A nanobody against an ABM domain protein, one replacement after another

An arginine stands out on one helix of this target, an ABM domain-containing protein from Pseudomonadota. It is a positive charge in a site rich in glutamates, and beside its helix runs a beta strand bearing a tryptophan and a tyrosine.

The target sequence: MKMELFDARSVTDDKAIYLVNVVQVNEGAQDLAIEILEEAVSYVARTYSAFQWSRLIKSTDGKTVINQAQWSDQKQFESLFQDEEFLSRYRRLEEADTWEYHLYGVAEYITPETALQKVG

The starting nanobody: QVQLQESGGGLVQPGGSLRLSCAASGFTSDNYEDSWVRQAPGEGREWVSSINSKSGNTYYADSVKGRFTIARDNVKNTLYLLMDSLKSDDTAVYYCARRGFVPNGRNSWGQGTQVTVSS

Predicted complex (target, then binder):
Amino acid sequence: MKMELFDARSVTDDKAIYLVNVVQVNEGAQDLAIEILEEAVSYVARTYSAFQWSRLIKSTDGKTVINQAQWSDQKQFESLFQDEEFLSRYRRLEEADTWEYHLYGVAEYITPETALQKVG
Amino acid sequence: QVQLQESGGGLVQPGGSLRLSCAASGFTSDNYEDSWVRQAPGEGREWVSSINSKSGNTYYADSVKGRFTIARDNVKNTLYLLMDSLKSDDTAVYYCARRGFVPNGRNSWGQGTQVTVSS
Repeated sequence: MKMELFDARSVTDDKAIYLVNVVQVNEGAQDLAIEILEEAVSYVARTYSAFQWSRLIKSTDGKTVINQAQWSDQKQFESLFQDEEFLSRYRRLEEADTWEYHLYGVAEYITPETALQKVG
Repeated sequence: QVQLQESGGGLVQPGGSLRLSCAASGFTSDNYEDSWVRQAPGEGREWVSSINSKSGNTYYADSVKGRFTIARDNVKNTLYLLMDSLKSDDTAVYYCARRGFVPNGRNSWGQGTQVTVSS
């Protein structure tokens, strides 16, 4: 039986595209924001082959929620914004507060080992 | 980056009409969606209507279909909400919002304009 193994290096795929969407929430609204995001992301996960994974993360101070996700294809991610099934779910995020996302690639991977070996 | 400012609210009798405006200034990419969202006293925010900048498609909540019309003047960079057949249930602060999608996404809000439907 294959157990899930988390290797820190697997999250640094240089070709991968990472989404980070930061949602500021009204007081007590973290769970609402998670509910809205989970519904939208579950649709995406069932529908888009380029979607790899998502983590929905709550700040410990109750003020933000993050959707962090990996995609293998930026054009598929961008096509979400012509997908009415996605958009109808995503519009509900206006009931939280402000949100902002960016797409990211990995710039550098640093561990105690790589920091000791690095040369300019 | 975008600044939004609503105007056109006021006091109106049931069955009356109003036009709300939302002037946008500052930078927005050419891929965005503008929305009207309202909040009645003591209630949460309720999405009212949206218009997509690329397709021009419009969307309406069931509660306003057939009575409200969203429109955009791209030359003036101004969003409108034409409200007809107003009811007391339409009393709320009306906000415009813009969400940009690419290359990165965010939403921005105006400060709101009060609409009161009362005899």

Residues are numbered sequentially along each chain, not by an antibody scheme. The arginine is the target's Arg91, and the strand runs from Thr98 to Leu103. The binder approaches with its framework and its three variable loops, CDR1, CDR2 and CDR3. Every structure and outcome here is computed, not measured, and reflects how a predicted interface is rated. Each candidate is made from the running best and compared with it, beginning with the starting nanobody.

The first candidate changes the binder's glycine 105 to valine and arginine 106 to valine, both in CDR3, and it scores below the start. Gly105 originally makes a backbone-to-backbone hydrogen bond with the target's Tyr101, while Arg106 lies against the target's Glu100. The variant cannot be placed reliably, so its contacts are unknown and neither valine can be singled out.

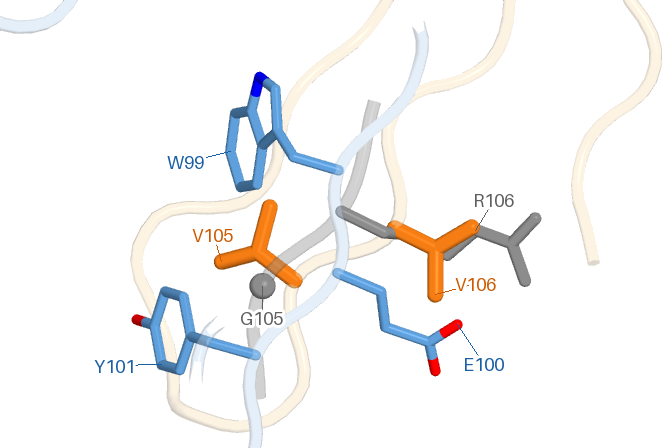
Glycine 105 to valine and arginine 106 to valine, laid onto the earlier pose near the target's Trp99, Glu100 and Tyr101, with old side chains gray, new ones orange and target residues blue. The close-ups each come from a single predicted structure, whose polar contacts are dashed; the text goes by what most predictions agree on, which may be fewer bonds.

Changing glycine 105 to leucine on its own is predicted to destabilize the complex. No dependable pose shows what becomes of the bond to the target's Tyr101. Glycine has no side chain and lets two backbones approach closely, so a plausible reading is that leucine crowds this spot or restricts the bend of the loop.

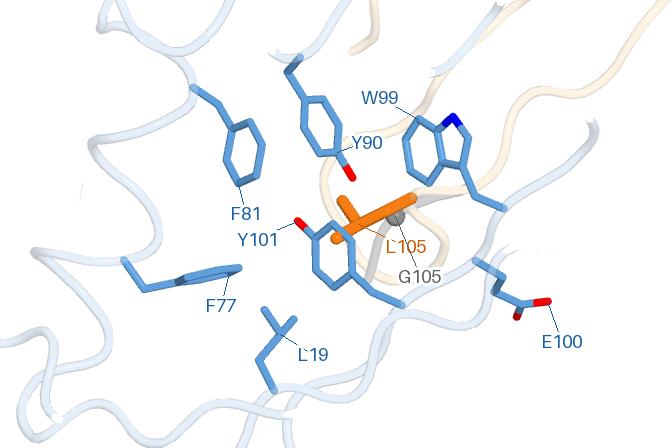
Glycine 105 to leucine, laid onto the earlier pose among target residues including Phe77, Phe81, Trp99 and Tyr101.

In CDR1, the replacement of glutamate 33 by tyrosine underperforms in silico. Glu33 forms a salt bridge with the target's Arg91, which a neutral tyrosine cannot reproduce. The position of the new ring is uncertain, but the missing charge is a likely cause.

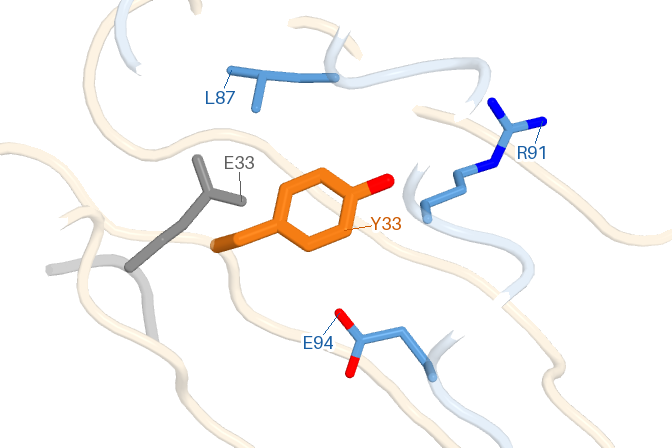
Glutamate 33 to tyrosine, with the target's Leu87, Arg91 and Glu94.

When glycine 105 goes to phenylalanine and asparagine 107 to serine, the modelled interface deteriorates. The binder's Asn107, also in CDR3, hydrogen bonds to the target's Glu94 and to the backbone of Asp97 and Trp99. It also rests against Thr98 and Trp99 and pairs its own backbone with that of Trp99. Serine may be too short for this network, and phenylalanine too large for the space by the target's Tyr101, but there is no trustworthy structure and the two effects are not separated.

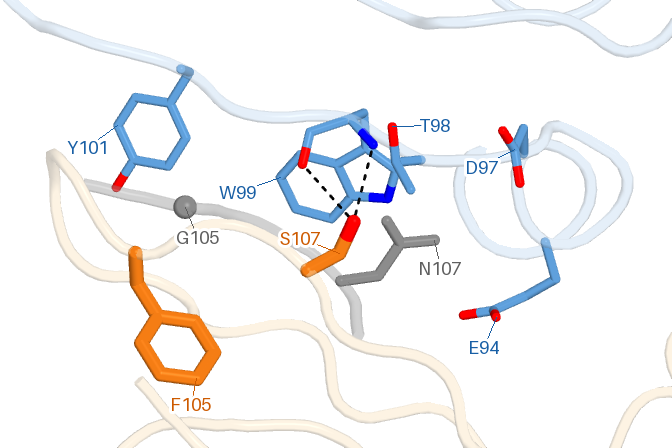
Asparagine 107 to serine and glycine 105 to phenylalanine, with the target's Glu94, Asp97, Thr98, Trp99 and Tyr101.

A candidate combining arginine 106 to phenylalanine with asparagine 107 to tyrosine scores below the start. Aromatic rings take the place of polar side chains that meet the target's Glu100 and the stretch around Trp99. They may be too bulky to lie along the strand, though the prediction settles on no clear arrangement.

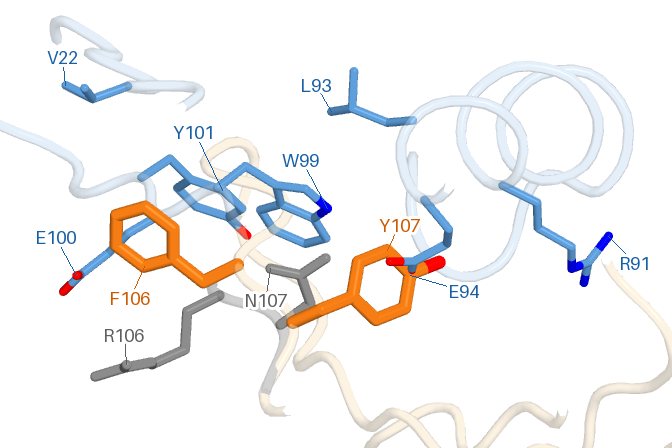
Asparagine 107 to tyrosine and arginine 106 to phenylalanine, laid onto the earlier pose near target residues including Glu94, Trp99 and Glu100.

Changing phenylalanine 101 to leucine in CDR3 is predicted to stabilize the complex greatly. The binder's Phe101 sits against the target's Phe81 and makes a backbone hydrogen bond to the target's Tyr101. Leu101 keeps the hydrophobic contact, while the bond to Tyr101 passes to the binder's Val102. The binder's Pro103 now meets the target's Glu78, and its framework Trp47 reaches Glu95. The smaller, still greasy side chain seems to let the loop settle more closely. This candidate becomes the running best, and Leu101 is carried forward.

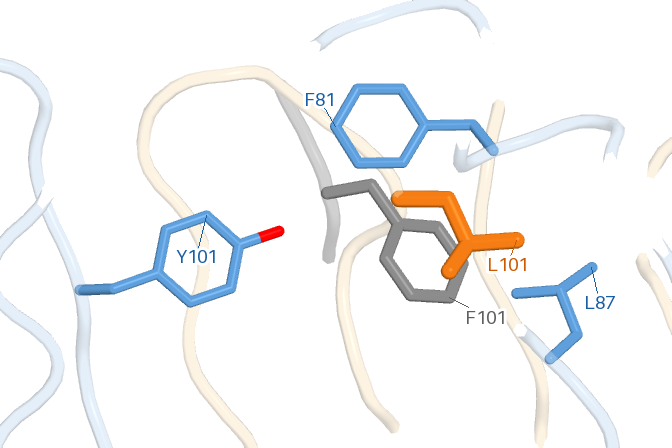
Phenylalanine 101 to leucine, with the target's Phe81, Leu87 and Tyr101.

On that background, asparagine 107 to glycine scores far below the running best. Gly107 keeps the backbone pairing with the target's Trp99 but loses the other hydrogen bonds to Glu94, Asp97 and Trp99, along with the packing against Thr98 and Trp99. Backbone pairing alone appears insufficient. An asparagine amide can both donate and accept hydrogen bonds, which suits the exposed backbone groups here.

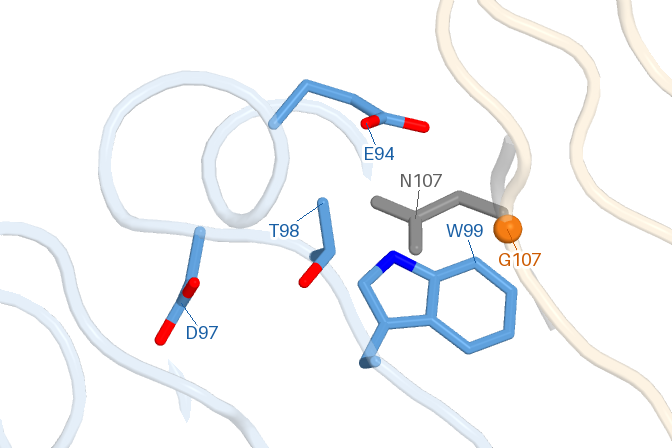
Asparagine 107 to glycine, with the target's Glu94, Asp97, Thr98 and Trp99.

With asparagine 107 changed to phenylalanine, the modelled interface deteriorates sharply. The new contacts are unresolved, but a phenyl ring cannot supply the amide's hydrogen bonds to the target. Taken with the glycine result, this suggests that the position needs polar groups with the proper reach, and that bulk is no substitute.

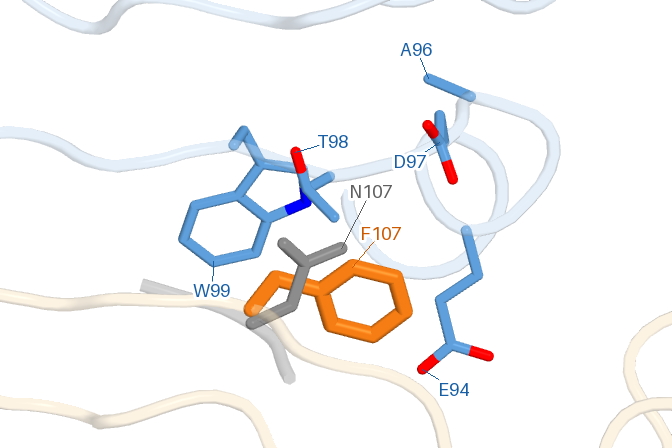
Asparagine 107 to phenylalanine, with target residues including Glu94, Asp97 and Trp99.

Asparagine 31 to tyrosine, in CDR1, underperforms in silico by a wide margin. Asn31 only grazes the target's Phe81, and the tyrosine variant has no reliable placement. The contacts do not explain so large a loss.

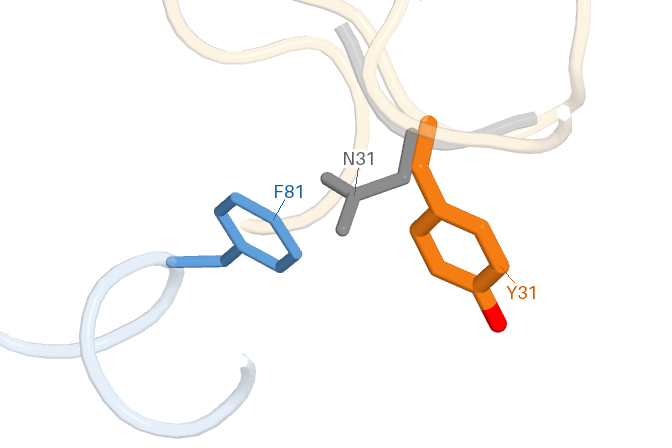
Asparagine 31 to tyrosine, laid onto the earlier pose beside the target's Phe81.

Glycine 105 to leucine returns, now alongside Leu101, and is predicted to destabilize the complex severely. Gly105 still pairs with the backbone of the target's Tyr101 in the running best, whereas the variant's binding geometry is again unclear. A loss on both backgrounds supports the idea that this position needs glycine's small size or flexibility.

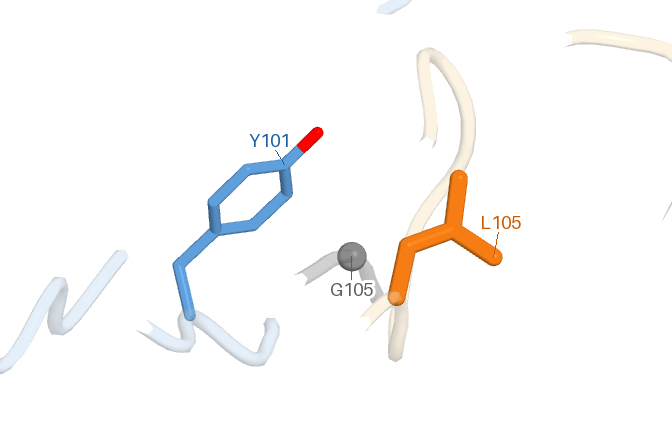
Glycine 105 to leucine, laid onto the earlier pose beside the target's Tyr101.

Together, tyrosine 59 to phenylalanine in CDR2 and arginine 106 to valine score far below the running best. The binder's Tyr59 lies against the target's Glu84 and Arg91 and hydrogen bonds to Glu84. Phenylalanine lacks the hydroxyl for that bond, and valine has much less reach than arginine toward the target's Glu100. Either could matter, and no firm pose emerges to distinguish them.

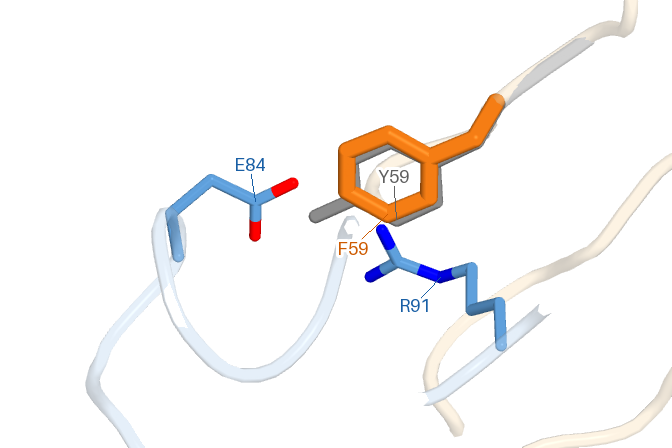
Tyrosine 59 to phenylalanine, laid onto the earlier pose with the target's Glu84 and Arg91.

The next candidate changes serine 50 to threonine in CDR2 and alanine 97 to arginine in CDR3, and the modelled interface deteriorates greatly. The binder's Ser50 just brushes the target's Arg91, as its Ala97 does Glu94. Both replacements add bulk where room may be scarce, but these faint contacts and an uncertain new structure leave the cause open.

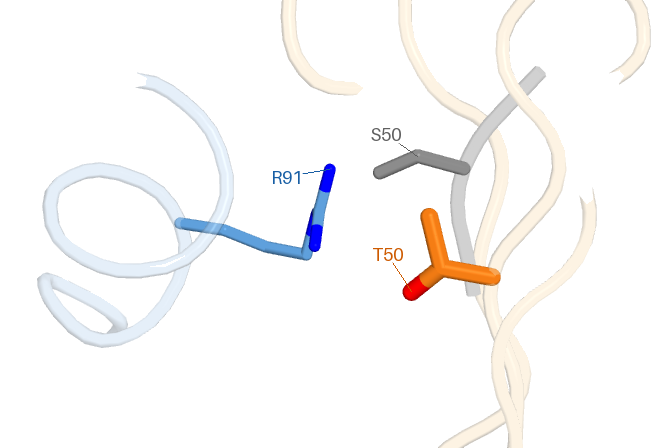
Serine 50 to threonine, with the target's Arg91.

Asparagine 104 to isoleucine, in CDR3, is predicted to destabilize the complex strongly. Asn104 rests on the target's His102 and hydrogen bonds both to it and to the backbone of Leu103. Isoleucine's side chain can make neither bond, and it lies against the target's Glu100 in a shifted pose. The framework suffers too: the binder's Arg45 loses its contact with Glu95 and its salt bridge with Asp97, and Trp47 loses a backbone hydrogen bond to Glu95. The asparagine's bonds may therefore help hold the whole nanobody in register.

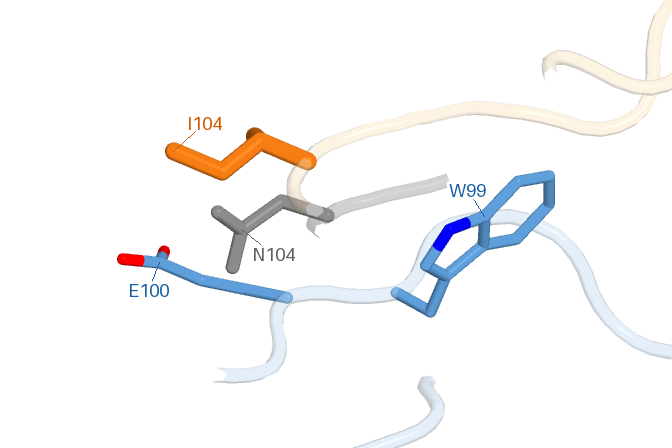
Asparagine 104 to isoleucine, with the old binder laid onto the new pose near the target's Trp99 and Glu100.

Pairing tyrosine 59 to tryptophan with asparagine 104 to threonine gives a candidate that heavily underperforms in silico. The original residues hydrogen bond to separate parts of the target, Tyr59 to Glu84 and Asn104 to His102 and Leu103. Both newcomers can form hydrogen bonds, but with different shapes and reach, so geometry may be the problem. Their contacts cannot be assigned, nor can their shares of the loss.

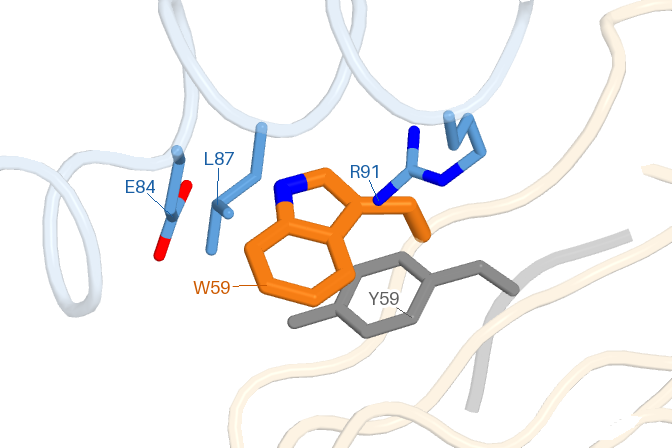
Tyrosine 59 to tryptophan, with the target's Glu84, Leu87 and Arg91.

With glycine 100 changed to threonine and arginine 106 to glycine, both in CDR3, the modelled interface improves. Gly100 hardly meets the target's Tyr101, whereas Thr100 makes a backbone hydrogen bond to it. Gly106 gives up the arginine's packing against the target's Glu100 and only skims the strand. Elsewhere, the target's Glu94 gains a hydrogen bond from the binder's Ser35 and loses the one from Asn107. The framework's Trp109 trades its packing against the target's Thr98 for hydrogen bonds to Thr98 and the backbone of Asp97. The loop appears to reseat itself, and both replacements are carried forward in the new running best.

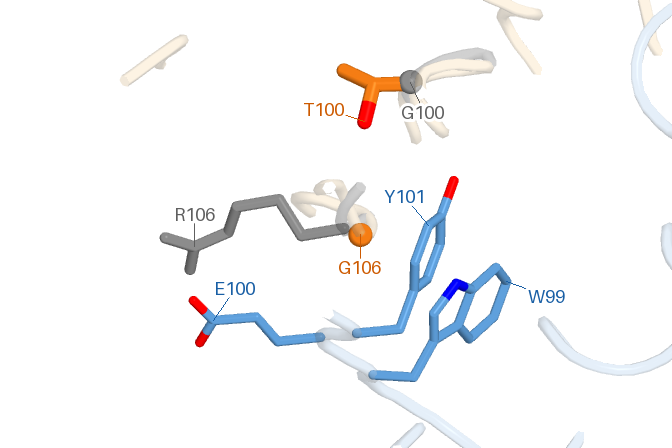
Arginine 106 to glycine and glycine 100 to threonine, with the target's Trp99, Glu100 and Tyr101.

Changing glycine 106 back to arginine, with Thr100 retained, scores below the running best. Arg106 again lies against the target's Glu100, Asn107 regains its bond to Glu94, and Trp109 leans on Thr98 once more. However, the hydrogen bonds from the binder's Ser35 to Glu94, Thr100 to Tyr101 and Trp109 to Thr98 disappear. This isolates a benefit of Gly106 when Thr100 is present, perhaps because a flexible backbone allows those bonds to form. Whether Thr100 helps by itself remains unsettled.

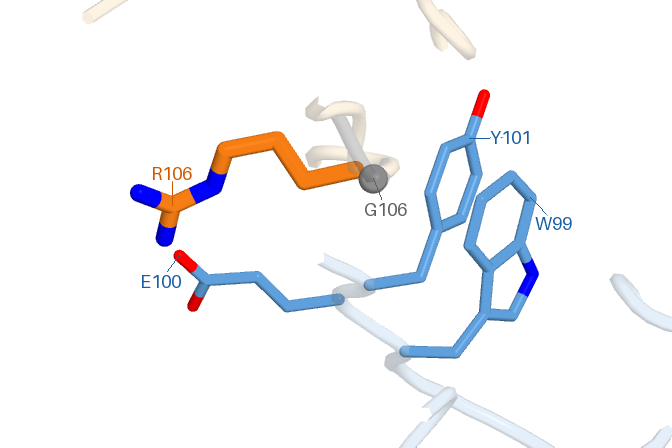
Glycine 106 to arginine, with the target's Trp99, Glu100 and Tyr101.

The best design overall carries glycine 100 to threonine, phenylalanine 101 to leucine and arginine 106 to glycine. It scores far above the start, and its predicted interface is moderately confident.

Its sequence: QVQLQESGGGLVQPGGSLRLSCAASGFTSDNYEDSWVRQAPGEGREWVSSINSKSGNTYYADSVKGRFTIARDNVKNTLYLLMDSLKSDDTAVYYCARRTLVPNGGNSWGQGTQVTVSS

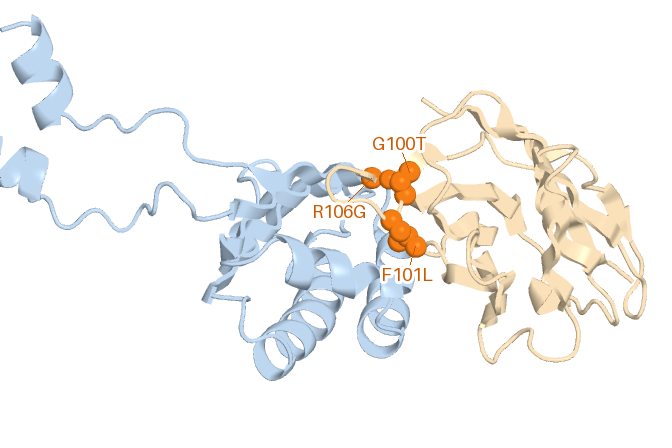
The whole final complex, with the target pale blue, the binder pale orange and the side chains that differ from the start as orange spheres.

Against this target, the predictions favor a CDR3 that follows the strand closely through hydrogen bonds. The binder's Thr100, Val102 and Gly105 make backbone bonds with the target's Tyr101. On either side of Gly105, the binder's Asn104 bonds to His102 and Leu103, and its Asn107 to the backbone of Asp97 and Trp99. Glycine is preferred at 105, and at 106 when threonine occupies 100. At binder position 101, a medium-sized hydrophobic leucine suits the target's Phe81 better than phenylalanine does.

Along the helices, the favored design pairs the binder's acidic Glu33 with the target's Arg91, its basic Arg99 with Glu94, and its Tyr59 with Glu84. The framework's Arg45, Trp47 and Trp109 add contacts around the target's Glu95 and Asp97, although these three and Arg99 are never varied. The predictions argue against removing the charge at binder position 33, adding bulk at 105, placing tyrosine at 31, or exchanging the asparagines at 104 and 107 for hydrophobic side chains.